Scientist: The target is the bacterial UPF0235 protein BWX66_01498, with this sequence: MSWIEQRNDGVVVLISVRPRASRSAVTGISGGRLRVEVNSAPQDGEATRQALETLAKAVGAKASDATLLQGATNRHKVVFIAGVQVDECKKRLGID

The starting nanobody, numbered sequentially along the chain, is: EVQLVESGGGLVQAGGSLRLSCVASGIDLGEHPLAWYRQPPGNERDWVATIRRDFYFEADSVKGRFTVSRDNAKNTLYLQMNSLEPEDTATYYCWDQNHNIWGQGTLVTVSS

Colleague: All structures and effects here are computed, and none rests on a binding measurement.

Scientist: In the binder, CDR2's Phe57 packs against the target's Arg7, Leu69 and Phe80, and CDR3's Trp95 against Leu68 and Ala72. What impact does p.Phe57Val/p.Trp95Asp have?

Colleague: Predicted binding strength drops sharply, and the mutant has no reliable placement. Shrinking one aromatic and swapping another for a charge probably undermines nonpolar packing.

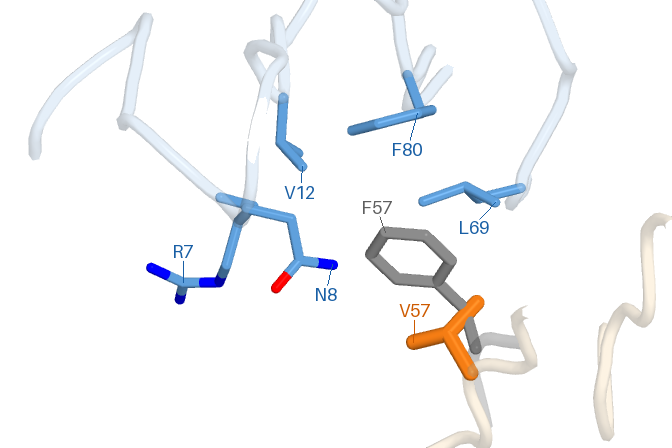
Mutation p.Phe57Val overlaid on the earlier pose near Arg7, Leu69 and Phe80, with the old side chain gray, the new orange and target residues blue. Throughout, dashed lines are the polar contacts of just the one model drawn; the text counts only contacts that most of the models share.

Scientist: The binder's Pro33, in CDR1, rests on the target's Thr67, and Phe55, in CDR2, on Thr67 and Phe80. Is p.Pro33Leu/p.Phe55Val a stronger or weaker candidate?

Colleague: Much weaker, the prediction says, with no dependable pose. Losing proline's rigidity or phenylalanine's reach could each matter.

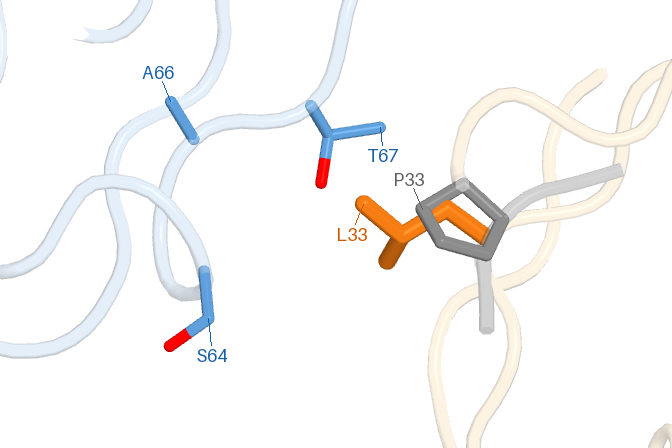
Mutation p.Pro33Leu beside the target's Ser64, Ala66 and Thr67.

Scientist: The binder's Arg52, in CDR2, hydrogen-bonds to the target's Thr67 and Ser64 backbone. Good or bad for binding: p.Pro33Gln/p.Arg52Asn, altering both of these Thr67 partners?

Colleague: Very bad, as modelled. The complex is too uncertain to read contacts from, so neither mutation can be singled out.

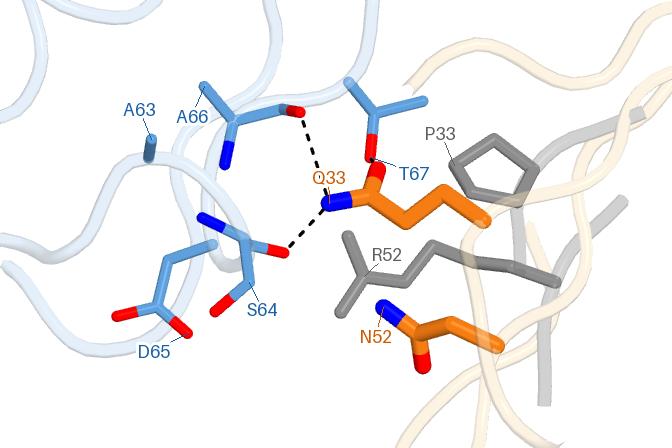
Mutations p.Pro33Gln/p.Arg52Asn near the target's Ser64, Asp65 and Thr67.

Scientist: After p.Pro33Thr/p.Phe57Tyr/p.Trp95Met, changing the residues that lie on the target's Thr67, Leu69 and Leu68 respectively, does the binder bind more or less avidly?

Colleague: Far less avidly, by prediction, and without a convincing pose. Tyrosine is a modest change, but the accompanying mutations obscure whether it is tolerated.

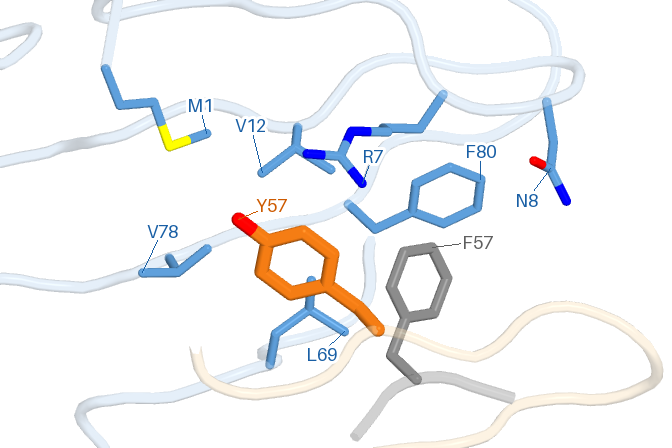
Mutation p.Phe57Tyr among the target's Arg7, Leu69 and Phe80.

Scientist: The binder's Thr50, in CDR2, only grazes the target's Thr67 to Leu69. In CDR3, Gln97 hydrogen-bonds to the Ala66 and Leu68 backbone and packs on Thr67, while Asn100 touches Gly45. What does p.Thr50Tyr/p.Gln97Tyr/p.Asn100Leu do?

Colleague: Computed binding strength falls steeply, leaving no trustworthy arrangement. Glutamine's amide can both donate and accept hydrogen bonds along a strand's backbone, a pairing tyrosine is unlikely to reproduce. Added bulk may also contribute.

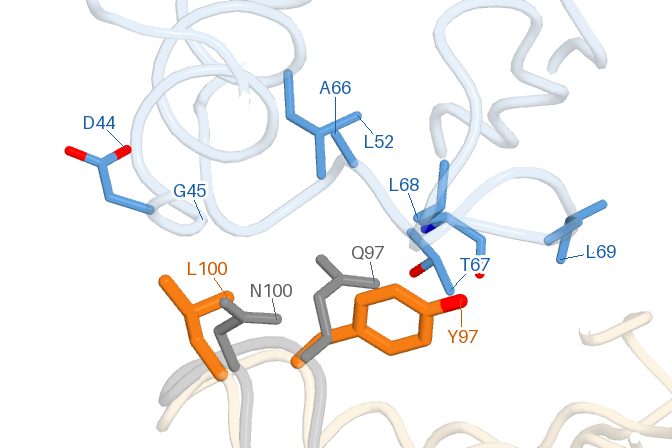
Mutations p.Gln97Tyr/p.Asn100Leu overlaid on the earlier pose near the target's Gly45, Ala66 and Leu68.

Scientist: Would p.Arg52His/p.Phe57Tyr/p.Gln97Ser be stronger or weaker? The original residues bond to the target's Ser64, pack on Phe80 and bond to Leu68, respectively.

Colleague: Much weaker is the expectation, again with no settled pose. Shortening both polar side chains may put their partners out of reach.

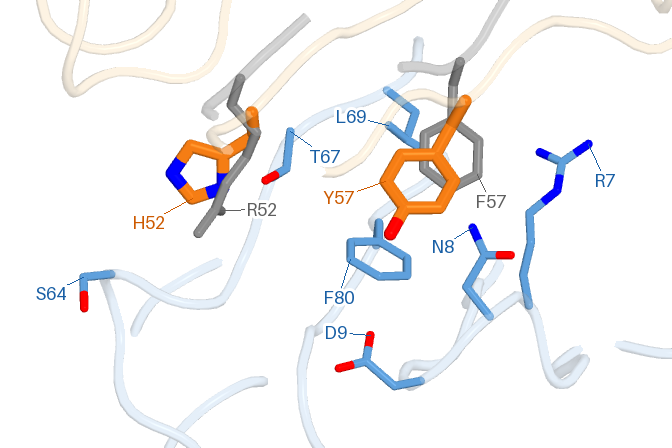
Mutations p.Arg52His/p.Phe57Tyr near the target's Arg7, Ser64, Thr67 and Phe80.

Scientist: Good or bad: p.Phe55Tyr alone, at the ring lying against the target's Thr67 and Phe80?

Colleague: Good, according to the prediction, and it becomes the running best. Tyr55 hydrogen-bonds to the target's Asp9 and packs against Asp9, Phe80 and Ala82, leaving Thr67. The hydroxyl apparently finds a polar partner while the ring keeps its nonpolar neighbor.

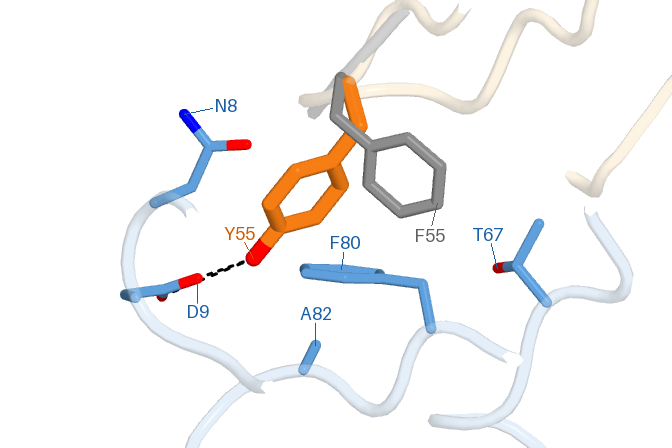
Mutation p.Phe55Tyr with the target's Asp9, Thr67, Phe80 and Ala82.

Scientist: With Tyr55 retained, consider p.Arg52Lys/p.Phe57Ile/p.Trp95Tyr. Arg52 holds the target's Ser64 and Thr67, Phe57 covers Arg7, Leu69 and Phe80, and Trp95 covers Leu68 and Ala72. More or less avid?

Colleague: Far less, as computed, and the binder has no credible placement. Each mutation preserves a broad chemical class, which suggests that shape matters at one or more of these positions.

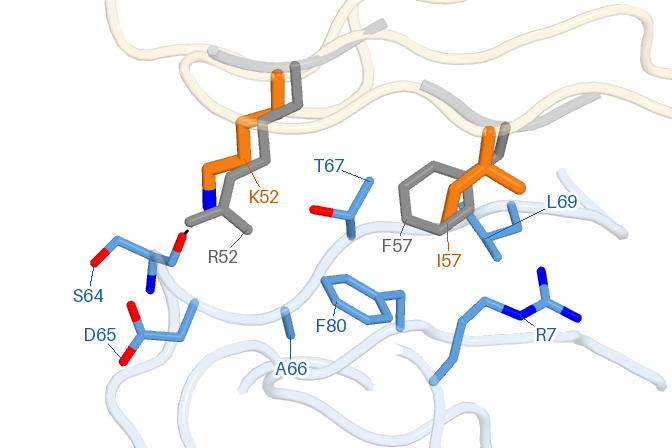
Mutations p.Arg52Lys/p.Phe57Ile near the target's Ser64, Thr67, Leu69 and Phe80.

Scientist: What is the impact of p.Arg52Tyr/p.Tyr55Phe, replacing the residues that hydrogen-bond to the target's Ser64, Thr67 and Asp9?

Colleague: Predicted binding strength decreases greatly. Tyr52 keeps the Ser64 backbone bond but loses Thr67, and Phe55 keeps Phe80 and Ala82 but loses Asp9. New contacts elsewhere, including a salt bridge from the binder's Arg53 to the target's Asp65, apparently cannot compensate.

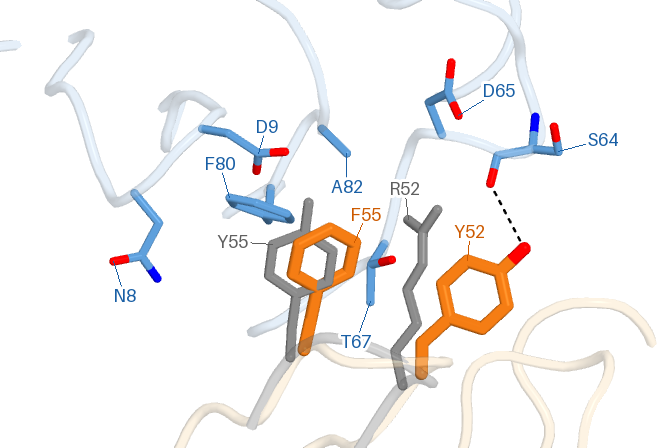
Mutations p.Arg52Tyr/p.Tyr55Phe with the target's Asp9, Ser64, Thr67 and Phe80.

Scientist: Pro33 and Arg52 both pack against the target's Thr67. Does p.Pro33Leu/p.Arg52Ser make a stronger or weaker candidate?

Colleague: A much weaker one in the model. Leu33 still meets Thr67, but Ser52 makes no lasting contact, probably being too short. The missing proline could matter too.

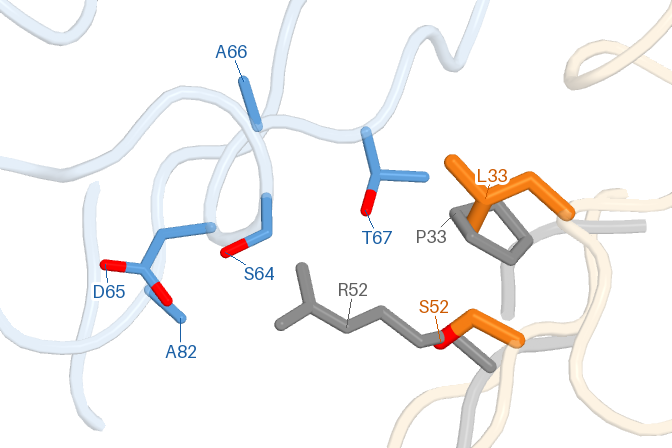
Mutations p.Pro33Leu/p.Arg52Ser near the target's Ser64, Asp65 and Thr67.

Scientist: Then good or bad: p.Pro33Thr by itself, at that same Thr67 contact?

Colleague: Very bad, by prediction. Thr33 still packs on Thr67, and the binder's Arg52 even gains a salt bridge to the target's Asp65, so contacts don't explain it. Proline restricts backbone motion and may hold CDR1 in a useful shape. Its loss could account for much of the trouble in the earlier Pro33 mutants.

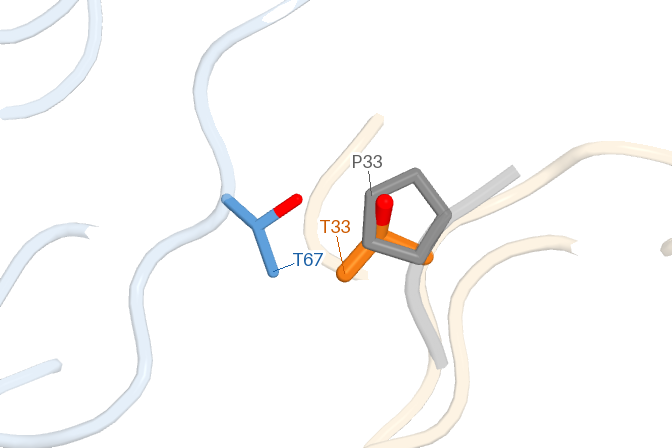
Mutation p.Pro33Thr beside the target's Thr67.

Scientist: The binder's Glu58, in CDR2, has no stable contact, and Asn100 touches the target's Gly45. After p.Glu58Tyr/p.Asn100Ser, is binding more or less avid?

Colleague: More avid, the computation indicates, making this the running best. Tyr58 makes no persistent contact either, and Ser100 still touches Gly45. The contacts offer no explanation, and neither mutation can be credited alone.

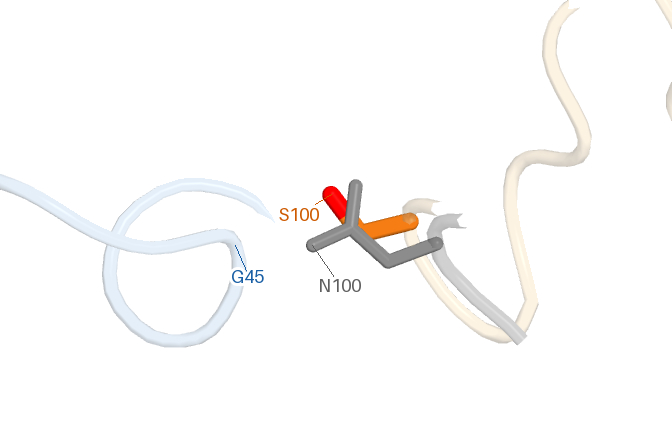
Mutation p.Asn100Ser beside the target's Gly45.

Scientist: On that background, what does p.Tyr55Phe do, removing the hydroxyl from the ring that meets the target's Asp9, Phe80 and Ala82?

Colleague: Modelled binding strength decreases. Phe55 retains only Phe80. This mirrors the earlier gain and suggests that the hydroxyl helps seat the ring beside Asp9.

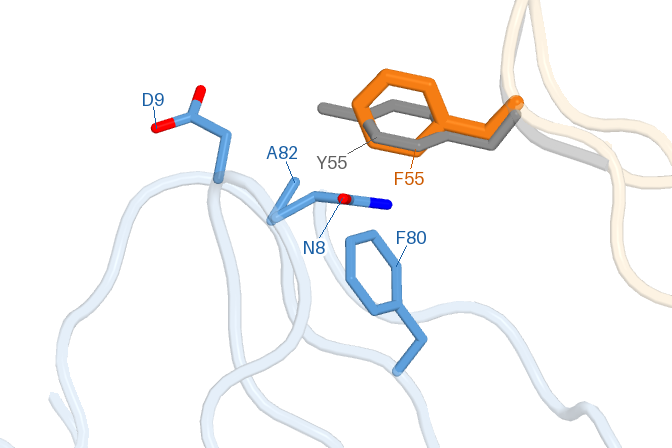
Mutation p.Tyr55Phe with the target's Asp9, Phe80 and Ala82.

Scientist: Is p.Phe57Leu stronger or weaker, given that Phe57 sits against the target's Arg7, Leu69 and Phe80?

Colleague: Much weaker, as predicted. Leu57 makes no sustained contact, and the binder also loses Tyr55's hold on Asp9 and Arg52's packing on Thr67. Hydrophobicity alone seems insufficient, and the flat ring may position its CDR2 neighbors as well.

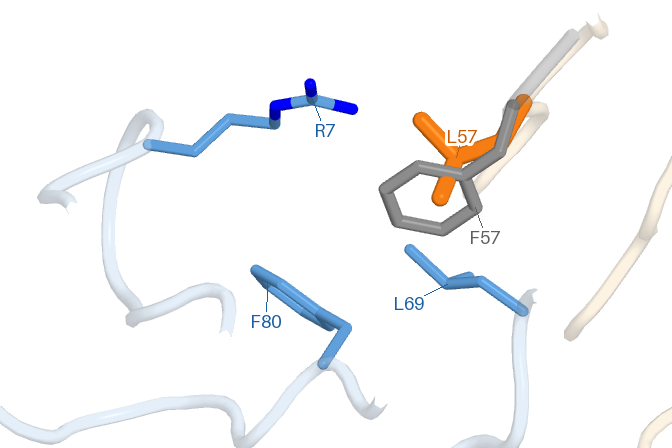
Mutation p.Phe57Leu with the target's Arg7, Leu69 and Phe80.

Scientist: Good or bad: p.Phe57Trp, a larger ring against those same target residues?

Colleague: Bad in the prediction, though less so than leucine. Trp57 keeps Leu69 and Phe80 but trades Arg7 for Thr67, and the binder's Arg52 loses packing it had against Asp65. An aromatic seems to suit the site, but this one may be too large to sit as phenylalanine does.

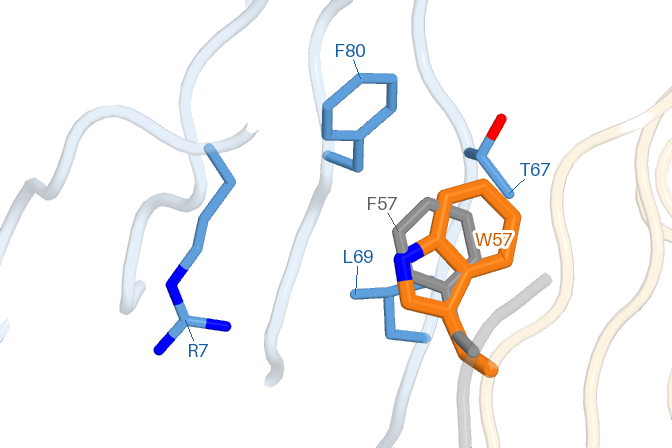
Mutation p.Phe57Trp with the target's Arg7, Thr67, Leu69 and Phe80.

Scientist: Tyr55 bonds to the target's Asp9 and packs on Phe80 and Ala82. After p.Tyr55Leu, is binding more or less avid?

Colleague: Apparently neither; predicted binding is about unchanged, and the running best keeps tyrosine. Leu55 packs against the target's Asn8 and Phe80. So the Asp9 bond looks dispensable if another side chain finds a different fit, although the contacts don't fully explain why leucine manages this and phenylalanine doesn't.

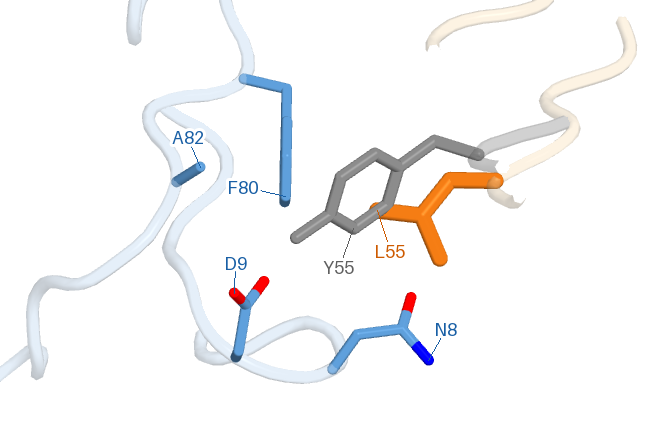
Mutation p.Tyr55Leu with the target's Asn8, Asp9, Phe80 and Ala82.

Scientist: The binder's Asp54 in CDR2 and His99 in CDR3 lack steady contacts, and Tyr56 in CDR2 just brushes the target's Arg7. What impact does p.Asp54Gly/p.Tyr56Leu/p.His99Ser have?

Colleague: Predicted binding strength increases, and this becomes the running best. None of the new residues steadily touches the target, and Arg52 stops packing on Asp65, so the gain is probably indirect. Glycine might ease the CDR2 turn, but these mutations are never separated.

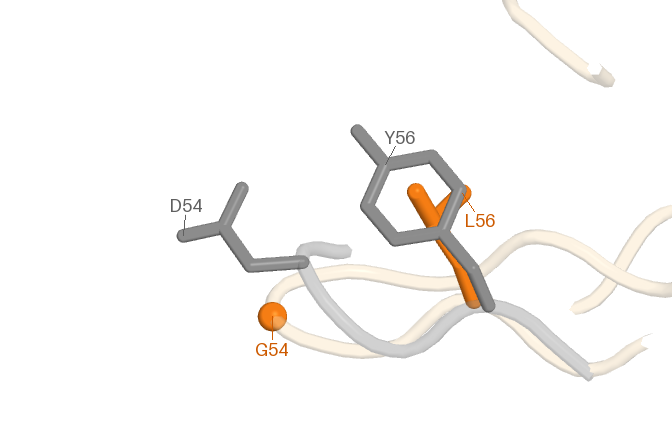
Mutations p.Asp54Gly/p.Tyr56Leu, with no target residue near enough to draw.

Scientist: Arg52 now bonds to the target's Thr67 and the backbone of Ser64 and Asp65, while Phe57 still covers Arg7, Leu69 and Phe80. Would p.Arg52Phe/p.Phe57His be stronger or weaker?

Colleague: Neither; it is predicted to be roughly equivalent, so the running best stays. Phe52 only skims Ser64 and Thr67, while His57 packs on Leu69 and Phe80, consistent with that site liking a compact, flat ring. The binder's Arg53 gains a salt bridge to Asp65, perhaps offsetting the lost hydrogen bonds.

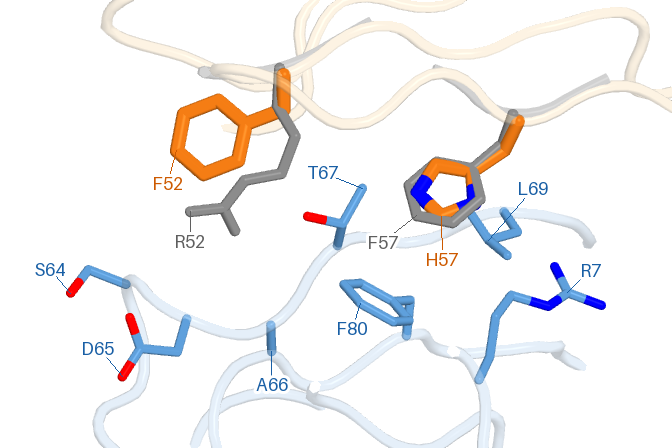
Mutations p.Arg52Phe/p.Phe57His near the target's Ser64, Thr67, Leu69 and Phe80.

Scientist: Good or bad: p.Arg52Tyr alone, at the position facing the target's Ser64, Asp65 and Thr67?

Colleague: Neither, as modelled, and arginine stays. Tyr52 bonds to the Ser64 backbone and packs on Thr67, which apparently suffices. The large loss when it accompanied Phe55 may therefore reflect that pairing or the earlier background.

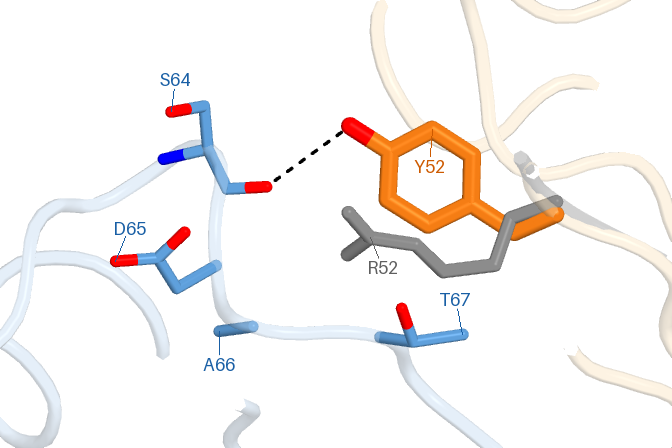
Mutation p.Arg52Tyr with the target's Ser64, Asp65 and Thr67.

Scientist: Which design is best overall?

Colleague: The one carrying p.Asp54Gly/p.Phe55Tyr/p.Tyr56Leu/p.Glu58Tyr/p.His99Ser/p.Asn100Ser, predicted to be far better than the start, with a confidently modelled interface: EVQLVESGGGLVQAGGSLRLSCVASGIDLGEHPLAWYRQPPGNERDWVATIRRGYLFYADSVKGRFTVSRDNAKNTLYLQMNSLEPEDTATYYCWDQNSSIWGQGTLVTVSS

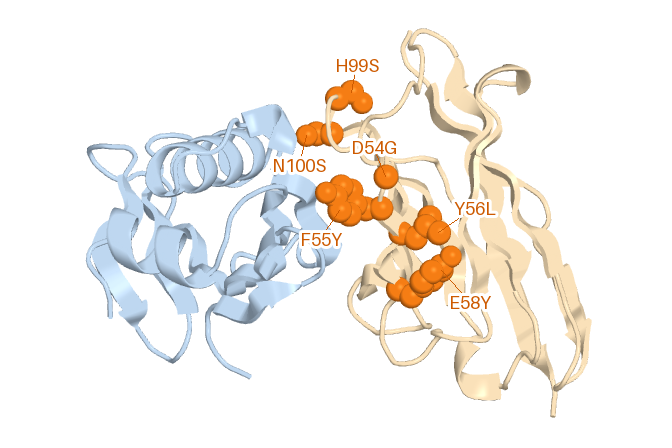
The final complex, with the target pale blue, the binder pale orange and side chains differing from the start as orange spheres.

Scientist: What does this target want from a binder?

Colleague: The predictions favor gripping its stretch from Ser64 to Thr73 through backbone hydrogen bonds and close packing. The binder's Gln97 bonds to Ala66 and Leu68, and framework residues Trp47 and Tyr37 bond to Leu69 and Ala72. Trp95 covers Leu68 and Ala72, and Trp102 covers Ala72 and Thr73. These roles rest mainly on the modelled structure, since none of these residues is changed alone.

Single mutations give firmer guidance. The predictions favor proline at binder position 33, against Thr67, and a phenylalanine-sized ring at 57, against Leu69 and Phe80. Position 55 does best with tyrosine reaching Asp9 or leucine packing on Asn8 and Phe80. Position 52 accepts arginine or tyrosine reaching Ser64 and Thr67, so a positive charge there seems optional.

They disfavor threonine at 33, leucine or tryptophan at 57 and phenylalanine at 55, and most mutants that alter several central contacts together fare badly. Beyond Tyr55, the predicted gains come from grouped changes at peripheral loop positions, with the central contacts left in place.